# Reading a nanobody interface on a molybdopterin synthase subunit

The target is the catalytic subunit of molybdopterin synthase from Desulfobacterales, or possibly one domain of it: MDQNRLINQIKTSADYDRVGMILTHHGVVRATSRDGRPVSGVRLEVNRDRIDEIIDTEKQQPGIVEILVEITETTELAVGDDIMLIAVAGDFRENVLDCMARMIDAVKKRVTAKTEYYE

The starting binder is a 126-residue nanobody: QVQLVESGGGLVQPGGSLRLSCAASGSNFSYYRMGWYRQAPGKQRELVAHIDSDGSTNYADSVKGRFTISRDNAKNTVYLQMNSLKPEDTAVYYCNERLYYSLPGGPIIIGSILSWGQGTQVTVSS

Numbering runs sequentially along each chain, not by an antibody scheme. Every structure and outcome here is computed, and none has been confirmed by experiment.

The site combines helices and strands. One target helical stretch presents Arg48, Asp49, Ile51, Asp52, Ile55, Asp56 and Lys59, another presents Arg5, Leu6 and Gln9, and strand residues run from Val65 to Thr72. The nanobody approaches mainly through its CDR3 loop, with Arg33 of CDR1 and Asn58 of CDR2 also making contact. Each mutation is made on the working design, the best binder so far, which at first is the starting sequence.

## Trial 1: G111I

With G111I on the binder, predicted affinity falls far below that of the working design. Gly111, in CDR3, only grazes target Ile55, Glu66, Ile67 and Leu68, and with isoleucine there the complex cannot be modelled with confidence. Glycine has no side chain and an unusually permissive backbone, so it may be what lets the loop lie close to the target strand. The mutation is dropped.

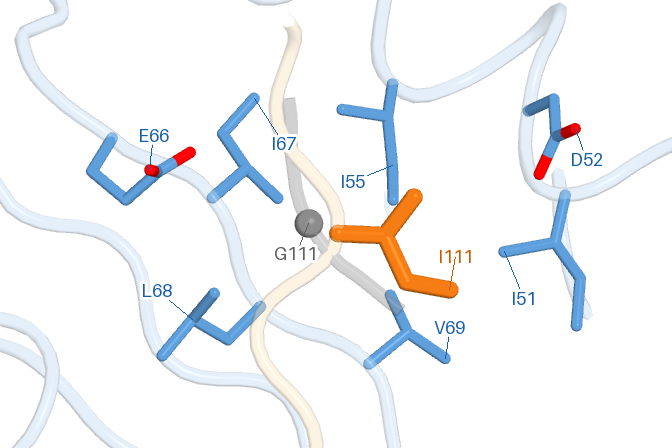
G111I laid onto the earlier design's pose near target Ile55 and Glu66 to Val69, with the old side chain in gray, the new one in orange and target residues in blue. The close-ups each come from a single predicted structure, whose polar contacts are dashed; a bond that most other predictions lack is treated as absent in the text.

## Trial 2: R33A

Predicted binding by the R33A variant trails that of the working design by a wide margin. Binder Arg33 forms a salt bridge from CDR1 to target Asp52. Alanine has neither the charge nor the reach to replace it, and the variant has no reliable placement on the target. This suggests that the bridge helps anchor the nanobody, and Arg33 stays.

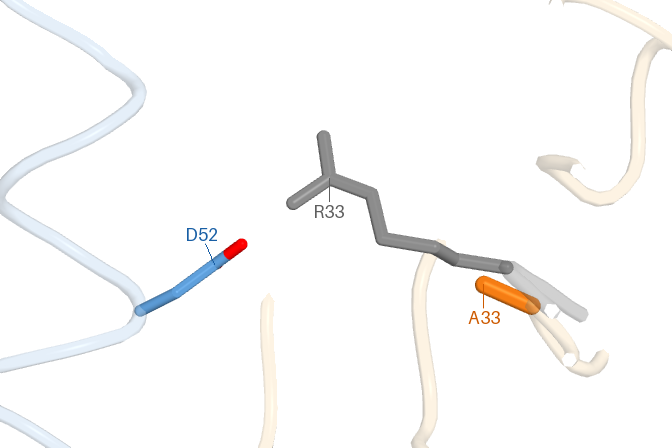
R33A beside target Asp52.

## Trial 3: R98K

R98K is predicted to be a regression from the working design. Arg98, in CDR3, rests against target Asp52 and forms salt bridges with it and Asp56. Lysine keeps the bridges but loses the packing. Elsewhere, binder Asn58 loses its hydrogen bond to target Asp49, while new contacts, including backbone hydrogen bonds from binder Ile108 and Ile113, do not rescue the variant. Charge alone seems insufficient, perhaps because arginine's broad, flat guanidinium group fits this surface better. Arg98 is retained.

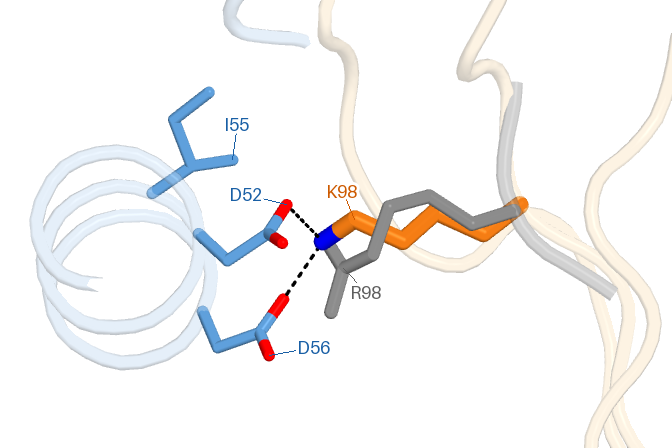
R98K with target Asp52, Ile55 and Asp56.

## Trial 4: P107H

Modelled binding after P107H is better than that of the working design. Pro107, in CDR3, lies against target Arg5 and Glu70. Histidine instead touches Met1 and Thr72 and hydrogen-bonds to Glu70, which proline's side chain cannot do.

The neighbors also change: binder Gly106 and Ile108 gain backbone hydrogen bonds with target Glu73 and Ile71, respectively, and Ile108 now meets target Arg48. The benefit plausibly comes from both the polar side chain and a backbone freed to pair with the target strand. His107 joins the working design.

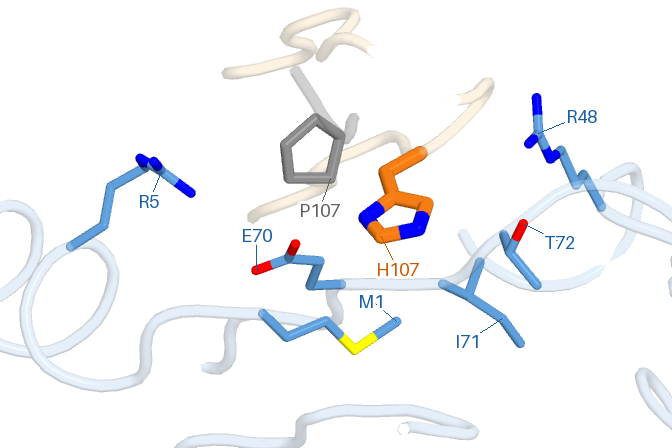
P107H among target Met1, Arg5, Glu70 and Thr72.

## Trial 5: Y100R

The predicted outcome for Y100R, measured against the working design, is a gain. Tyr100, in CDR3, makes only glancing contact with target Arg48. Arginine forms salt bridges with target Asp49 and Asp52 and leans on the latter, and binder Ile110 also comes to touch Asp52.

The new charge sits close to the positive Arg48, and binder Ile108 and Ile109 lose packing against target Ile71 and Arg5. Pairing with the aspartates apparently outweighs these costs. Arg100 is carried forward alongside His107.

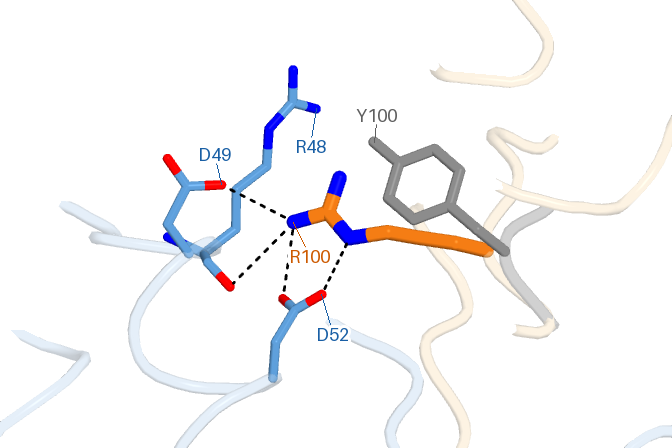
Y100R with target Arg48, Asp49 and Asp52.

## Trial 6: G111V

With G111V on the binder, predicted affinity drops sharply relative to the working design. The glycine's faint contacts with target Ile55 and Glu66 to Leu68 give way to a complex that cannot be placed dependably. Valine is smaller than isoleucine, yet it too seems to ask for room or a backbone shape that this position cannot offer. Gly111 stays.

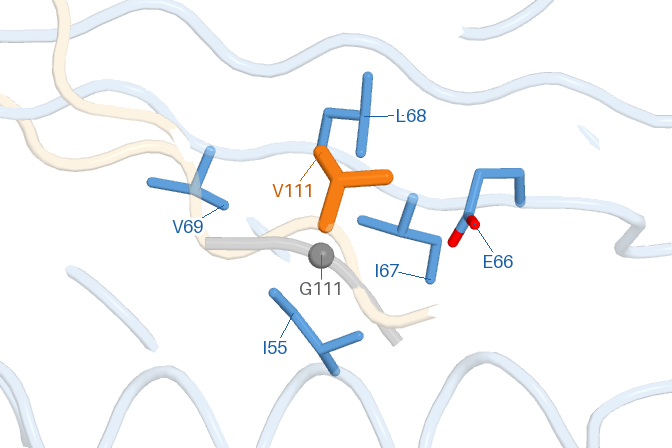
G111V laid onto the earlier design's pose, near target Ile55 and Glu66 to Val69.

## Trial 7: L99P

Predicted binding by the L99P variant surpasses that of the working design. By now, Leu99 in CDR3 contacts only target Gln9, whereas proline reaches both Gln9 and Leu68. Binder Ile110 gains contact with target Arg48. Binder Ser112 trades its hydrogen bonds to target Lys59 and Glu66 for bonds to the backbone of Ile67, through both its own backbone and its hydroxyl. Binder Arg98 stops packing against Asp52.

Proline restricts the backbone and may hold the loop in a shape suited to the target strand. The working design now carries L99P/Y100R/P107H.

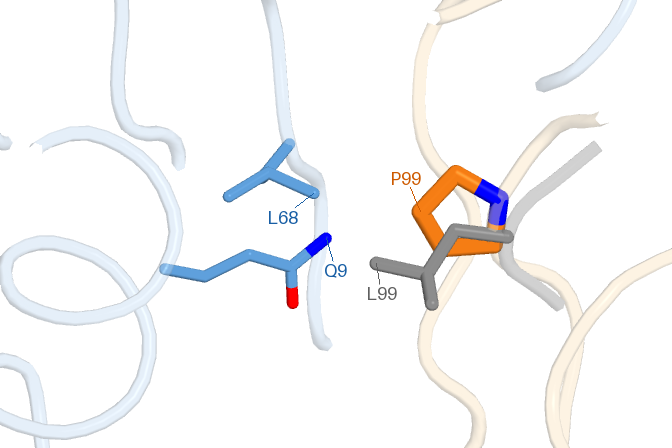
L99P next to target Gln9 and Leu68.

## Trial 8: G111M

G111M is predicted to be a large step back from the working design. Where the binder's glycine barely meets the target, methionine lies against Gln9, Glu66 and Leu68. However, binder Pro99 loses target Leu68, Ile110 loses Arg48, and the Ser112 hydroxyl leaves the Ile67 backbone, with bonds to Lys59 and Glu66 returning.

Even a flexible side chain that makes contacts of its own seems to disturb the loop's seating. Glycine is kept.

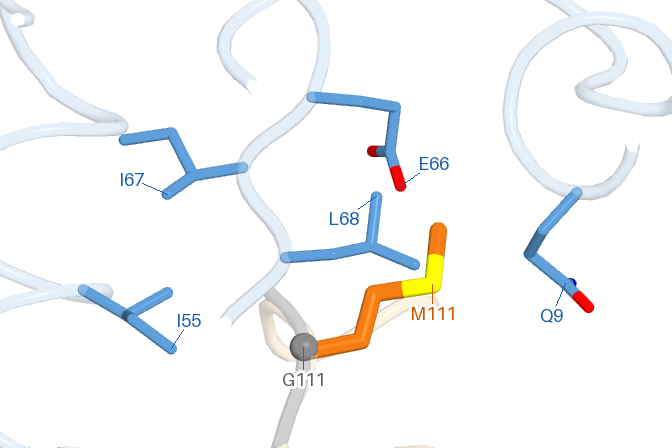
G111M among target Gln9, Ile55, Glu66, Ile67 and Leu68.

## Trial 9: I109Y

Modelled binding after I109Y is worse than that of the working design. Ile109, in CDR3, sits against target Leu6 and Glu70. Tyrosine keeps these and adds Leu68, but binder Pro99 loses Leu68 and binder Leu103 loses target Arg5.

The ring may crowd its neighbors. Gains on the acidic helix, including a salt bridge from binder Arg33 to Asp49, leave the result only partly explained by contacts. Ile109 remains.

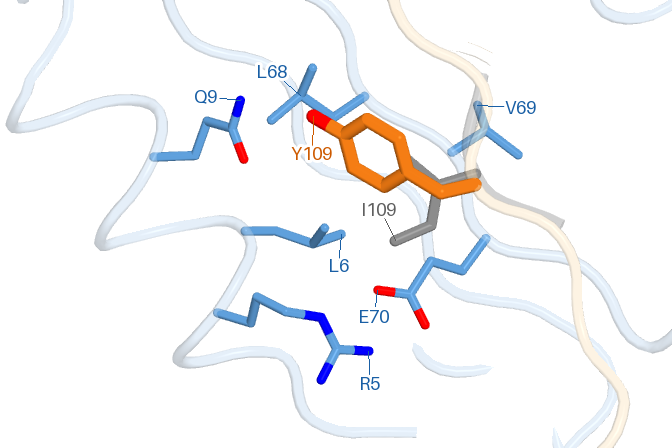
I109Y with target Arg5, Leu6, Leu68 and Glu70.

## Trial 10: I108D

The predicted outcome for I108D, compared with the working design, is a heavy loss. Ile108, in CDR3, touches target Arg48 and Glu73 and pairs its backbone with Ile71. Aspartate preserves all this and adds a salt bridge to Arg48, but it also puts negative charge beside Glu73. Binder Ile110 loses target Arg48 and Asp52, and the Ser112 hydroxyl loses the Ile67 backbone.

Repulsion, the cost of stripping water from a charge, and reduced nonpolar surface probably outweigh the new bridge. The mutation is discarded.

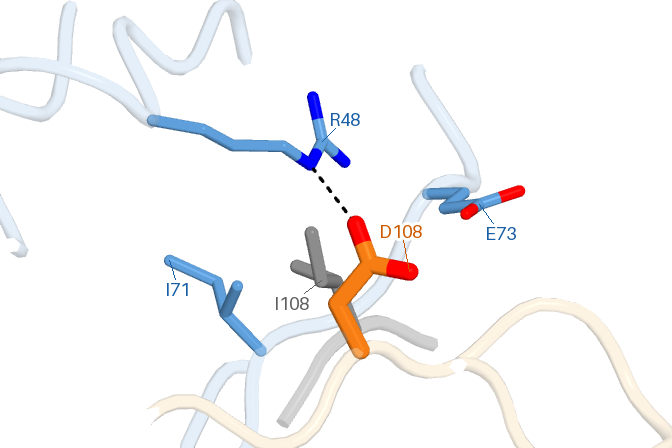
I108D with target Arg48, Ile71 and Glu73.

## Trial 11: I108V

With I108V on the binder, predicted affinity decreases relative to the working design. Valine keeps isoleucine's contacts with target Arg48 and Glu73 and the backbone bond to Ile71. Farther away, binder Pro99 and Leu114 lose touch with target Leu68 and Glu66.

The local contacts do not explain the decline, though a side chain one carbon smaller may fill the space less well. Ile108 stays.

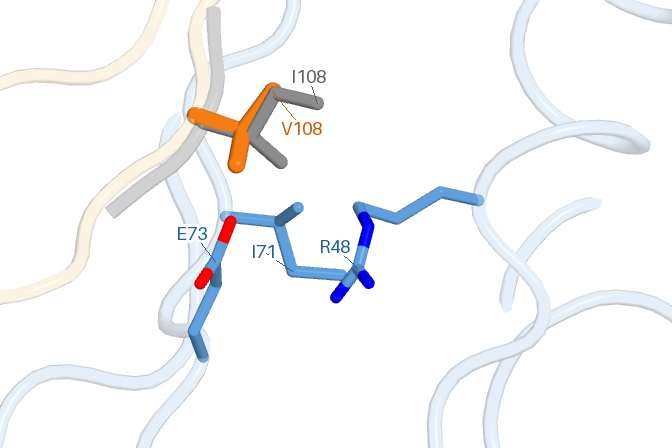
I108V beside target Arg48, Ile71 and Glu73.

## Trial 12: S112A

Predicted binding by the S112A variant trails that of the working design. Alanine, like serine at this CDR3 position, touches target Lys59 and pairs its backbone with Ile67, but it lacks the hydroxyl that also bonds to the Ile67 backbone. Binder Ile113 loses its hydrogen bond to Lys59, and Leu114 loses Glu66.

Although binder Tyr101 gains a hydrogen bond to target Gln9, the hydroxyl appears to help fasten this end of the loop. Ser112 is retained.

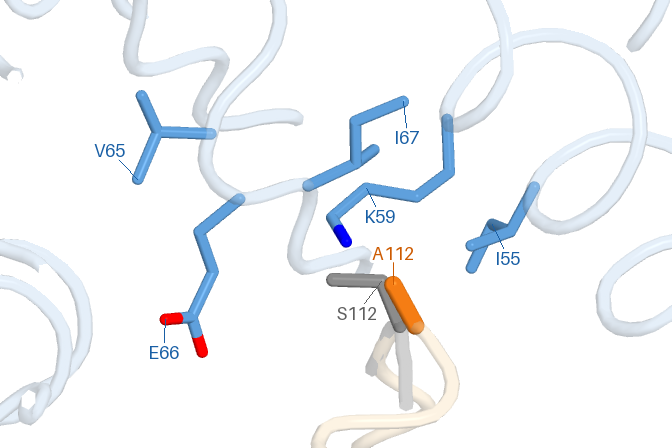
S112A near target Lys59, Glu66 and Ile67.

## Trial 13: R98L

R98L is predicted to be a severe regression from the working design. Binder Arg98 now forms its salt bridge with target Asp56 alone, and leucine makes no consistent contact with the target. A shorter, nonpolar side chain has little to offer an acidic surface, which probably accounts for the loss. The arginine stays.

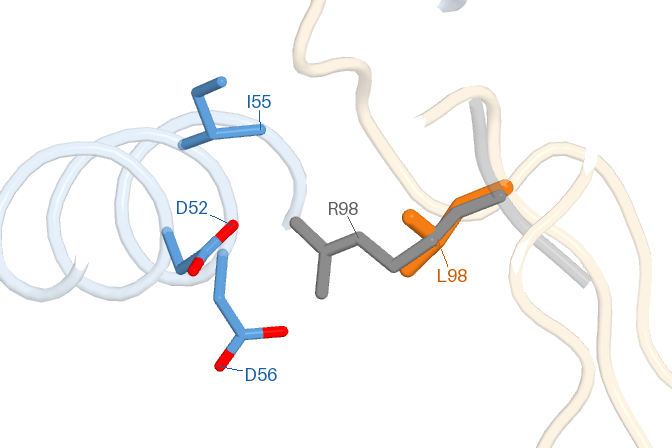
R98L with target Asp52, Ile55 and Asp56.

## Trial 14: R98Q

Modelled binding after R98Q is far worse than that of the working design. Glutamine replaces the salt bridge to target Asp56 with a hydrogen bond to Asp52, and binder Arg33 loses its own bridge to Asp52.

Both neutral replacements at position 98 suffer large setbacks, while lysine suffered a more moderate one on an earlier design. Positive charge therefore seems the main requirement, with arginine its preferred form. The mutation is dropped.

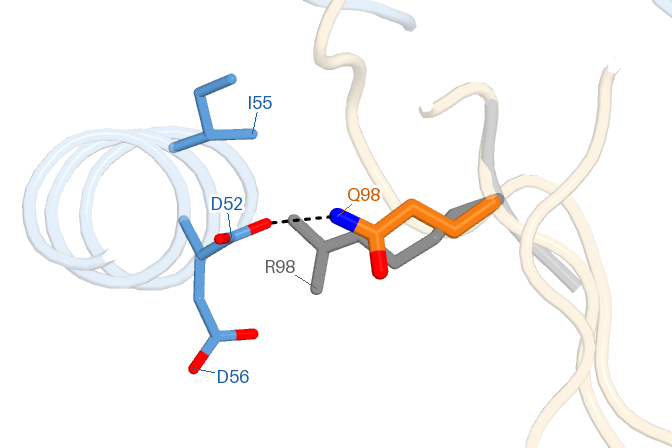
R98Q beside target Asp52, Ile55 and Asp56.

## Trial 15: I110L

The predicted outcome for I110L, set against the working design, is a loss. Ile110, in CDR3, nestles against target Arg48, Ile51, Asp52 and Ile55 while its backbone pairs with Val69. Leucine keeps only Ile51 and the backbone bond. Binder Arg100 also loses its salt bridge to target Asp49, although Tyr101 gains a hydrogen bond to Gln9.

The two side chains are isomers, so branching rather than size likely decides the fit. Ile110 remains.

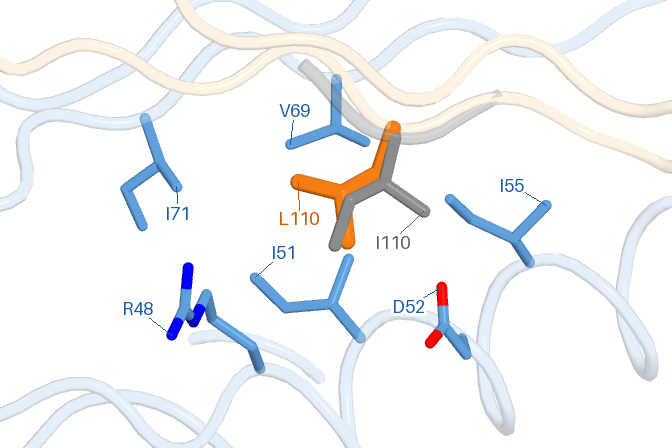
I110L among target Arg48, Ile51, Asp52, Ile55 and Val69.

## The final design

The best design overall is L99P/Y100R/P107H, with a confidently modelled interface and predicted binding far better than that of the start.

Its sequence is: QVQLVESGGGLVQPGGSLRLSCAASGSNFSYYRMGWYRQAPGKQRELVAHIDSDGSTNYADSVKGRFTISRDNAKNTVYLQMNSLKPEDTAVYYCNERPRYSLPGGHIIIGSILSWGQGTQVTVSS

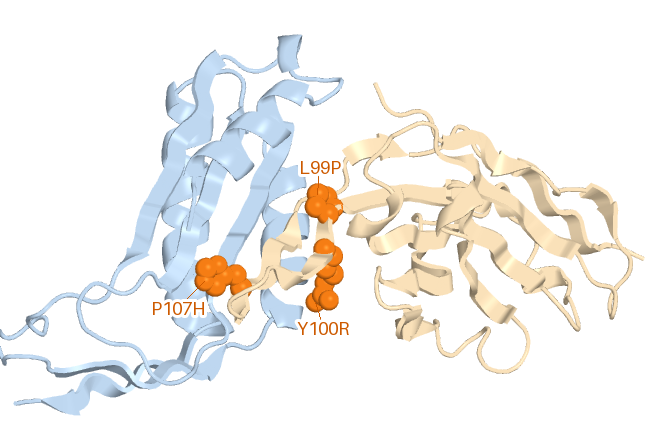
The whole final complex, with the target in pale blue, the binder in pale orange and the side chains changed by L99P/Y100R/P107H as orange spheres.

## What this target wants

The predictions favor positive charge facing the target's acidic helix: binder Arg33 at Asp52, Arg98 at Asp56, and Arg100 at Asp49 and Asp52. They also favor a CDR3 that runs along the target strand, with the backbones of binder Gly106, Ile108, Ile110 and Ser112 bonded to target Glu73, Ile71, Val69 and Ile67, respectively.

Among the binder side chains tried, isoleucine fares best at 108, 109 and 110. Histidine at 107 and serine at 112 supply hydrogen bonds, proline at 99 sits against target Gln9 and Leu68, and glycine suits the apparently tight space at 111.

The predictions disfavor removing the charge at 33 or 98, adding bulk at 109 or 111, and placing an acid at 108 beside target Glu73. Even conservative swaps lose ground, and a new contact is no assurance of better predicted binding when the rest of the loop shifts around it.